An arginine on a β-strand stands out in this site on a DUF1499 domain-containing protein from Acetobacteraceae: two loops of the starting binder, a 123-residue nanobody, converge on it. Every structure described here, and every gain, loss or neutral effect, is computed rather than measured.

Target: MLARRDVLRRGMPVLVALGGGIGLGACRAQPIYQSTGAQFPGRGNLAEREAQIRRAAASQGGWHLQSIRPGLLRGTNTWRSHQMTVDIAFDVRGFSITYVNSVNLDYSGGQIHSAYNDRVRALESAILRGA

Starting nanobody: QVQLVESGGALVQPGGSLRLSCAASGFTFRFFNMRWYRQAPGKEREWVAGIEGLEGETSYEDSVKGRFTISRDDARNTVYLQMNSLKPEDTAVYYCAAASAGYDPSSDIPLYWGQGTQVTVSS

Here is the predicted structure of the unmutated complex.
């Protein structure tokens, strides 16, 4: 497969200097959080793990999860003018939640609006509690 | 902290072979698609090959297909690029990259990058 976009050089993002007294949204950028090392407690087969993830997402509200293939869910969460899309990869032992795309969350140069990180962390914690 | 560390770059004659390695740490390796990119002097970085996490499906840029083979060892958190029948146009810095498991291989925004290893193919 030829990936035309793979020939483009990833530019270093330039952080915008933030002045004092700027409105609420100007200082919310944070390093993007990736859930890359989570392990399910206890035992479970793959179907049980998917069910755990779906229940956790349902408990958080706003999530729509689409199965891409066994062990891979794509989640979209929309609120007000914002949207986030993540991939949730999992097997019987563990899972990851990683960034795919976003709308109006100021993603740039590895930084993102804190609301993205809050939702990823909340989903991660909900999955771990439901195991 | 995520780290990707490439090794194995060398000077070789045309027609020769090299095997590159990329050791990964700081993330659950089996869930990530691993990719090799290269950047020749004065050129933009370009995708070379990819291997999916979990299922292991591979893909290659046309100019390396049949000559290069990507593979992974999830037990050792390592991805490899076997390069055969090397040509002078393969001269570049080769970079290892990690992307989310669900990214289309045609999407080119890796989450993490290595520092690169130099491959030089000279007559």

Numbering is sequential along each chain and follows no antibody scheme. The arginine, target R69, forms salt bridges with E52 and E55 in the binder's CDR2 loop and a hydrogen bond with the backbone of A101 in CDR3. Binder S100 hydrogen-bonds to target D87, and the G102 backbone to target R74 and D87. In CDR1, T28 bonds to target T36, while F31 lies across target A89 to D91 and G94 to S96. Each variant is made from the best design so far, called the template.

## T28→S

With T28→S, the binder's predicted hold on the target is essentially unchanged. Serine loses a methyl group but keeps the hydroxyl, and the hydrogen bonds to the backbone of target T36 survive a shift in pose. The methyl appears dispensable, but the template keeps T28.

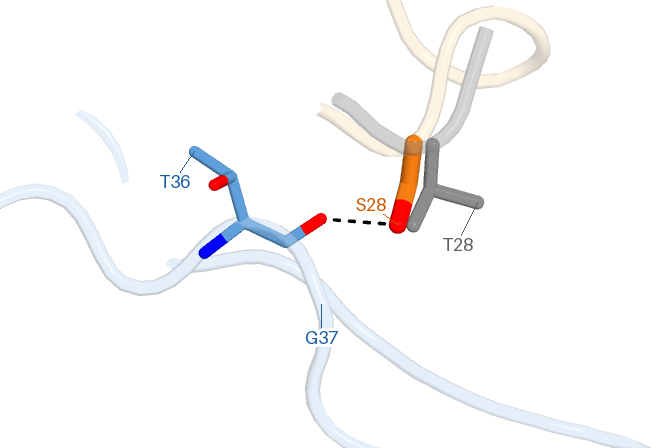
T28→S beside target T36 and G37, with the old side chain gray, the new one orange and target residues blue. Here and below, any dashes link polar atoms that lie close in one sampled model; the discussion ignores those that don't recur across predictions.

## S106→R

In the S106→R variant, modelled recognition of the target about equals the template's. Neither side chain at this CDR3 position makes a lasting target contact, so the added charge seems to find no partner. S106 stays.

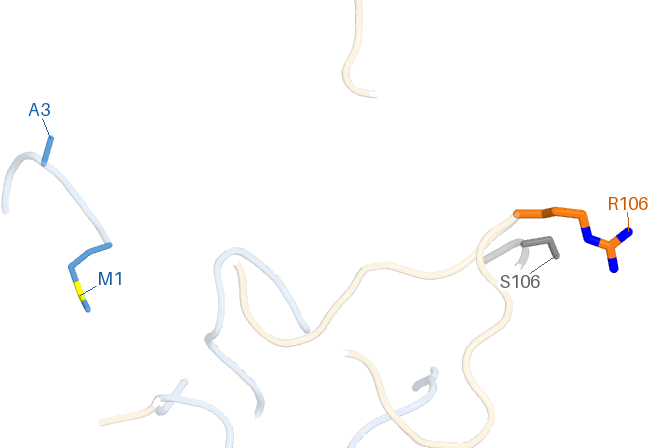
S106→R, with target M1 and A3.

## Y112→W

The binder carrying Y112→W is predicted to outperform the template. In CDR3, tyrosine only grazes target Q34 and T36, whereas tryptophan rests against both. The pose shifts, and binder F32 also meets target S96. The larger ring plausibly covers a loop surface that tyrosine hardly reaches. W112 enters the template.

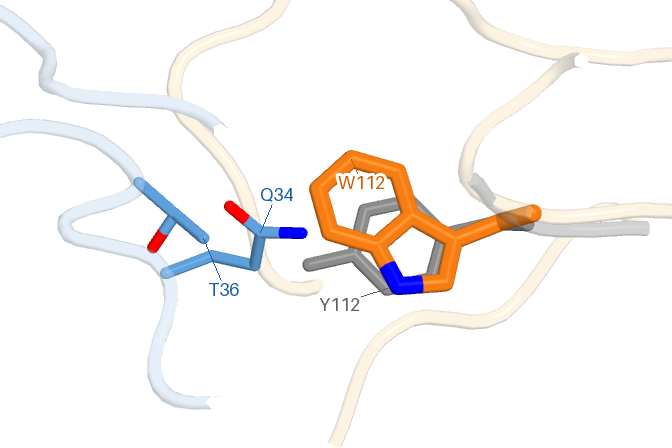
Y112→W, with target Q34 and T36.

## E52→R

If E52→R is made, binding is expected to stay about the same. In the current template, E52 has only marginal contact with target R69. Arginine lies against R69 in a shifted pose but brings like charges together, so packing and repulsion may cancel. The substitution is not adopted.

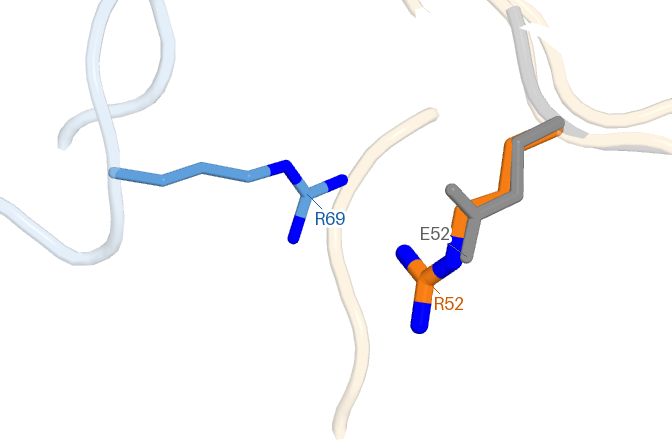
E52→R near target R69, with the old binder laid onto the new pose.

## E57→S

With E57→S, computed binding holds steady. Neither residue at this CDR2 position engages the target consistently, which probably explains why removing the charge matters little. The template is unchanged.

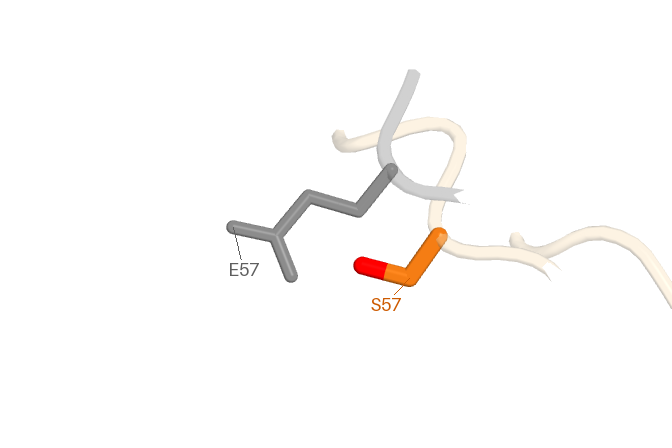
E57→S, with no target residue close enough to draw.

## A101→Q

With A101→Q, the predicted hold loosens. Alanine sits against target L72 and bonds through its backbone to target R69. Glutamine still hydrogen-bonds to R69, but the backbone bond and the L72 packing disappear, and binder S100 loses its bond to target D87. The longer side chain seems to displace a closely fitted stretch of CDR3. A101 is retained.

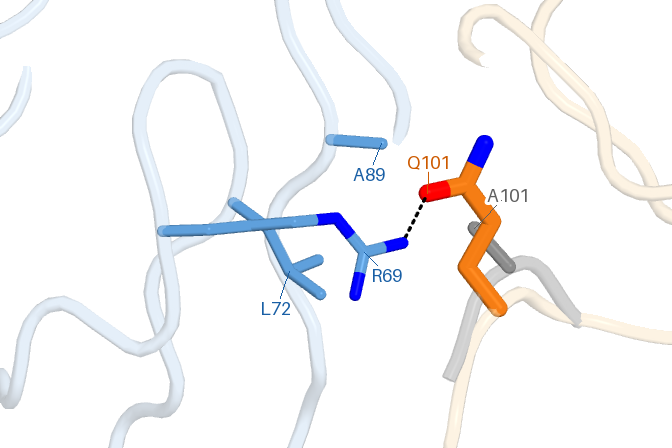
A101→Q among target R69, L72 and A89, with the old binder laid onto the new pose.

## T28→Q

In the T28→Q variant, modelled recognition is poorer than in the template. Glutamine keeps the backbone-to-backbone bond with target T36 and leans on T36 and G37, but the side-chain bond to the T36 backbone is lost. The added packing apparently cannot replace a short, well-placed hydroxyl. T28 stays.

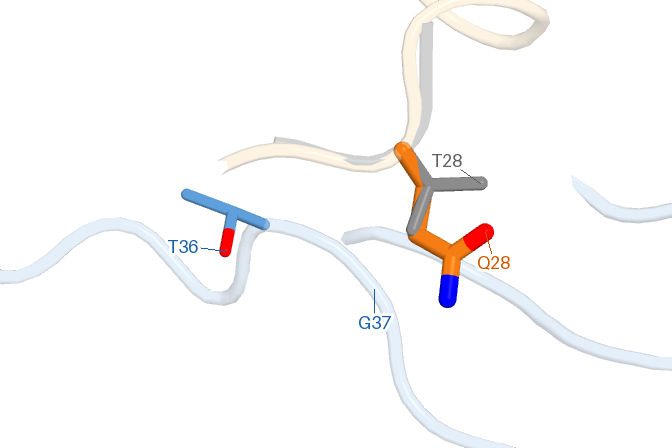
T28→Q, with target T36 and G37.

## G102→R

The binder carrying G102→R is predicted to underperform the template. Glycine's backbone bonds to target R74 and D87 vanish, and a positive charge arrives beside R74. As the pose shifts, binder S100 and A101 lose their bonds to target D87 and R69, respectively. New packing of binder S100 on target T98 and binder L111 on target Q34 evidently does not compensate. Bulk, repulsion and reduced backbone freedom may all contribute. G102 is kept.

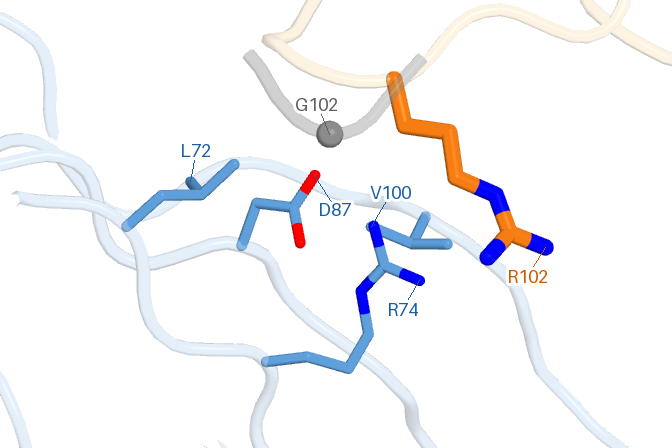
G102→R among target L72, R74, D87 and V100.

## E52→R and E55→D

If E52→R and E55→D are made together, binding is expected to improve. Binder R52 again lies against target R69 despite their like charges. E55 both packs against R69 and forms a salt bridge with it, whereas the shorter D55 only brushes it in the shifted pose.

These contacts do not readily explain the gain. E52→R alone is neutral, which points to D55 or to the combination, but aspartate is not tested without R52. Both substitutions enter the template.

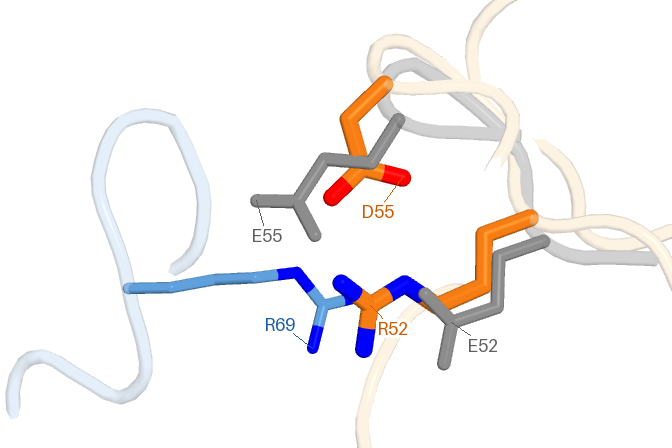
E52→R and E55→D, with target R69.

## T28→Y

With T28→Y, computed binding deteriorates. Tyrosine keeps the backbone pairing with target T36 and rests on target G37, but loses threonine's additional hydrogen bond. Its hydroxyl is presumably too far from the main chain to serve, a reading consistent with both serine and glutamine here. T28 remains.

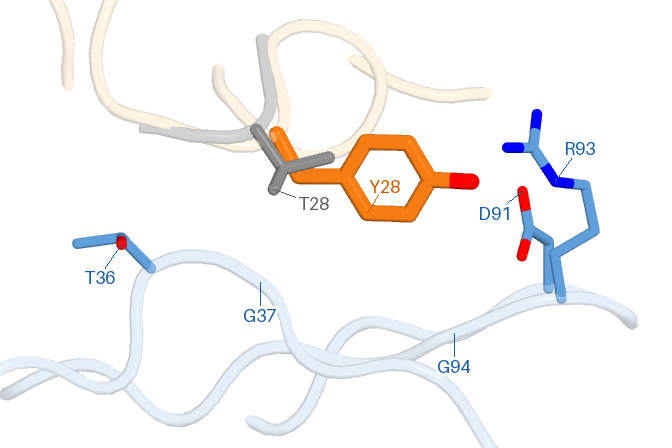
T28→Y, with target T36, G37, D91, R93 and G94.

## D104→S

With D104→S, the predicted hold is much the same. This CDR3 aspartate only skims target R74, and serine makes no persistent contact. Opposite charges that meet so loosely seem to contribute little. The template keeps D104.

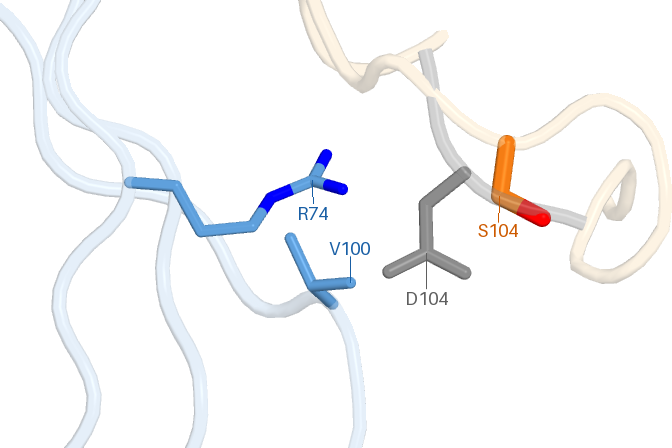
D104→S, with target R74 and V100.

## A99→G

In the A99→G variant, modelled recognition improves over the template. Neither residue has a stable target contact, so contacts offer no explanation. Glycine may help the adjoining CDR3 segment, S100 to G102, settle into its bound shape, but this is conjecture. G99 is carried forward.

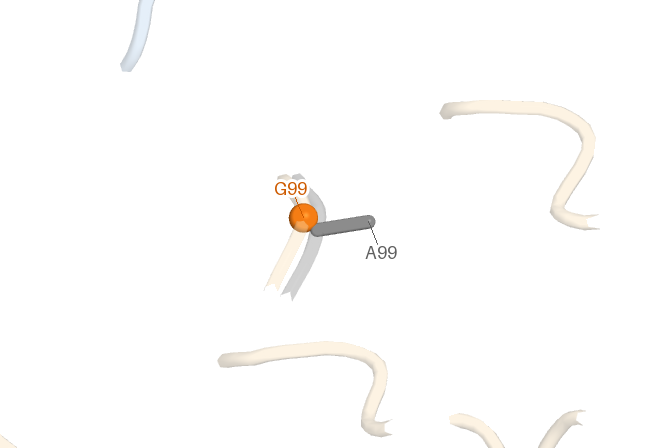
A99→G, with no target residue near enough to show.

## D55→E

The binder carrying D55→E is predicted to bind less well than the template. By this stage D55 forms a salt bridge with target R69. Glutamate keeps that bridge and adds packing, so more contact need not mean a better design. The reversal supports a contribution from aspartate in the earlier pair, perhaps because its shorter side chain fits better when binder R52 also crowds R69. D55 stays.

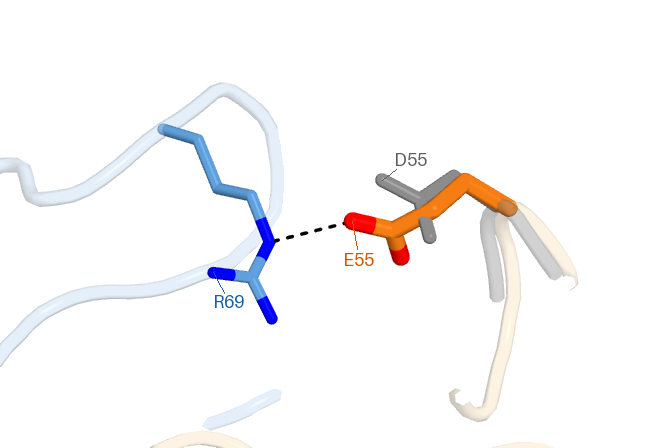
D55→E, with target R69.

## P105→L

If P105→L is made, binding is expected to suffer. Neither residue touches the target consistently, so the cause is likely indirect. Proline restricts the backbone and may brace CDR3 in a way leucine cannot. P105 is retained.

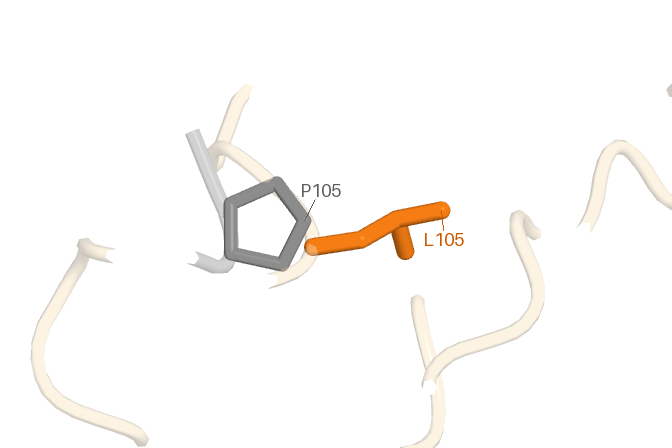
P105→L, with no target residue within drawing range.

## N33→I and G53→I

With N33→I in CDR1 and G53→I in CDR2, computed binding declines. Neither position maintains a target contact before or after. The branched, hydrophobic side chains may disturb the loops, although this variant cannot separate their effects. Neither is adopted.

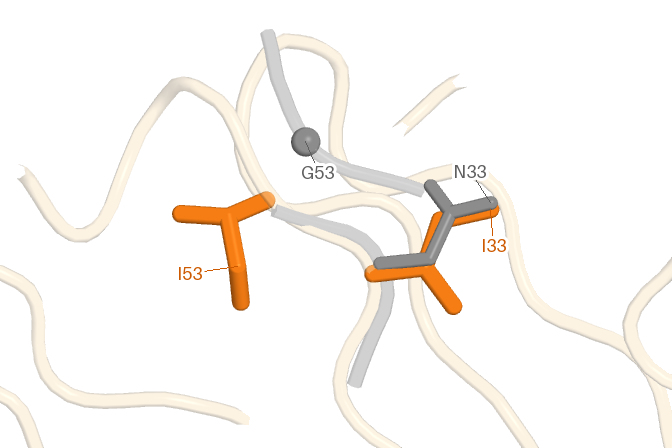
N33→I and G53→I, with no target residue close enough to draw.

## N33→I

With N33→I alone, the predicted hold loosens. Position 33 still has no lasting target contact, yet the backbone of binder G102 loses its bond to target R74. Asparagine may therefore support CDR3 from within the nanobody. This substitution suffices for a loss, leaving the effect of G53→I unresolved. N33 is kept.

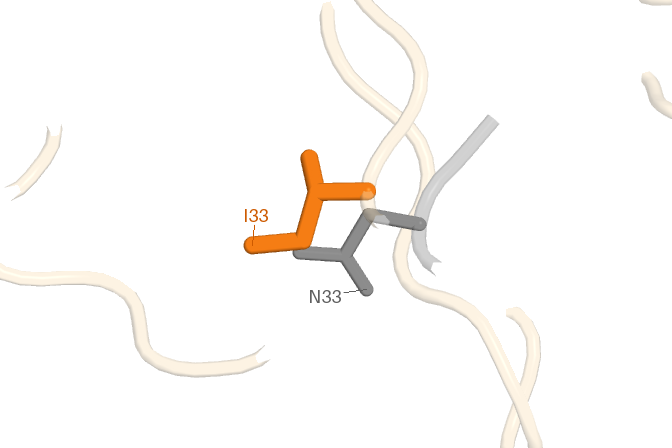
N33→I, with no target residue near enough to show.

## The final design

The best design combines E52→R, E55→D, A99→G and Y112→W. It is predicted to bind far better than the starting nanobody, and its interface is modelled with confidence.

Final nanobody: QVQLVESGGALVQPGGSLRLSCAASGFTFRFFNMRWYRQAPGKEREWVAGIRGLDGETSYEDSVKGRFTISRDDARNTVYLQMNSLKPEDTAVYYCAAGSAGYDPSSDIPLWWGQGTQVTVSS

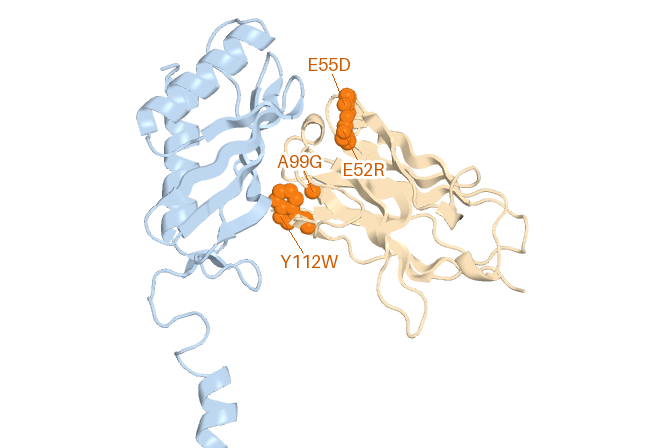
The final complex, with the target pale blue, the binder pale orange and the side chains that differ from the start as orange spheres.

## What the target wants

Along the target's Q34 to G37 loop, the predictions favor a short hydroxyl side chain, threonine or serine, at binder position 28 and a broad tryptophan ring at 112. Binder F27, F31, F32, Y103 and L111 supply further packing on this loop and the strands, and R30 pairs with target D91, although none of these is tested by substitution.

At target R69, R74 and D87, the models favor a compact S100, A101 and G102 segment whose small side chains appear to let the backbone approach and hydrogen-bond. R69 also accepts an arginine at binder position 52, preferably with aspartate rather than glutamate at 55. Behind the contacts, binder G99, P105 and N33 are preferred, possibly because they shape the loops.

The predictions argue against long side chains at binder positions 28, 101 and 102, including an arginine at 102 facing target R74. They also disfavor isoleucine at 33 and leucine at 105, even though neither position steadily touches the target.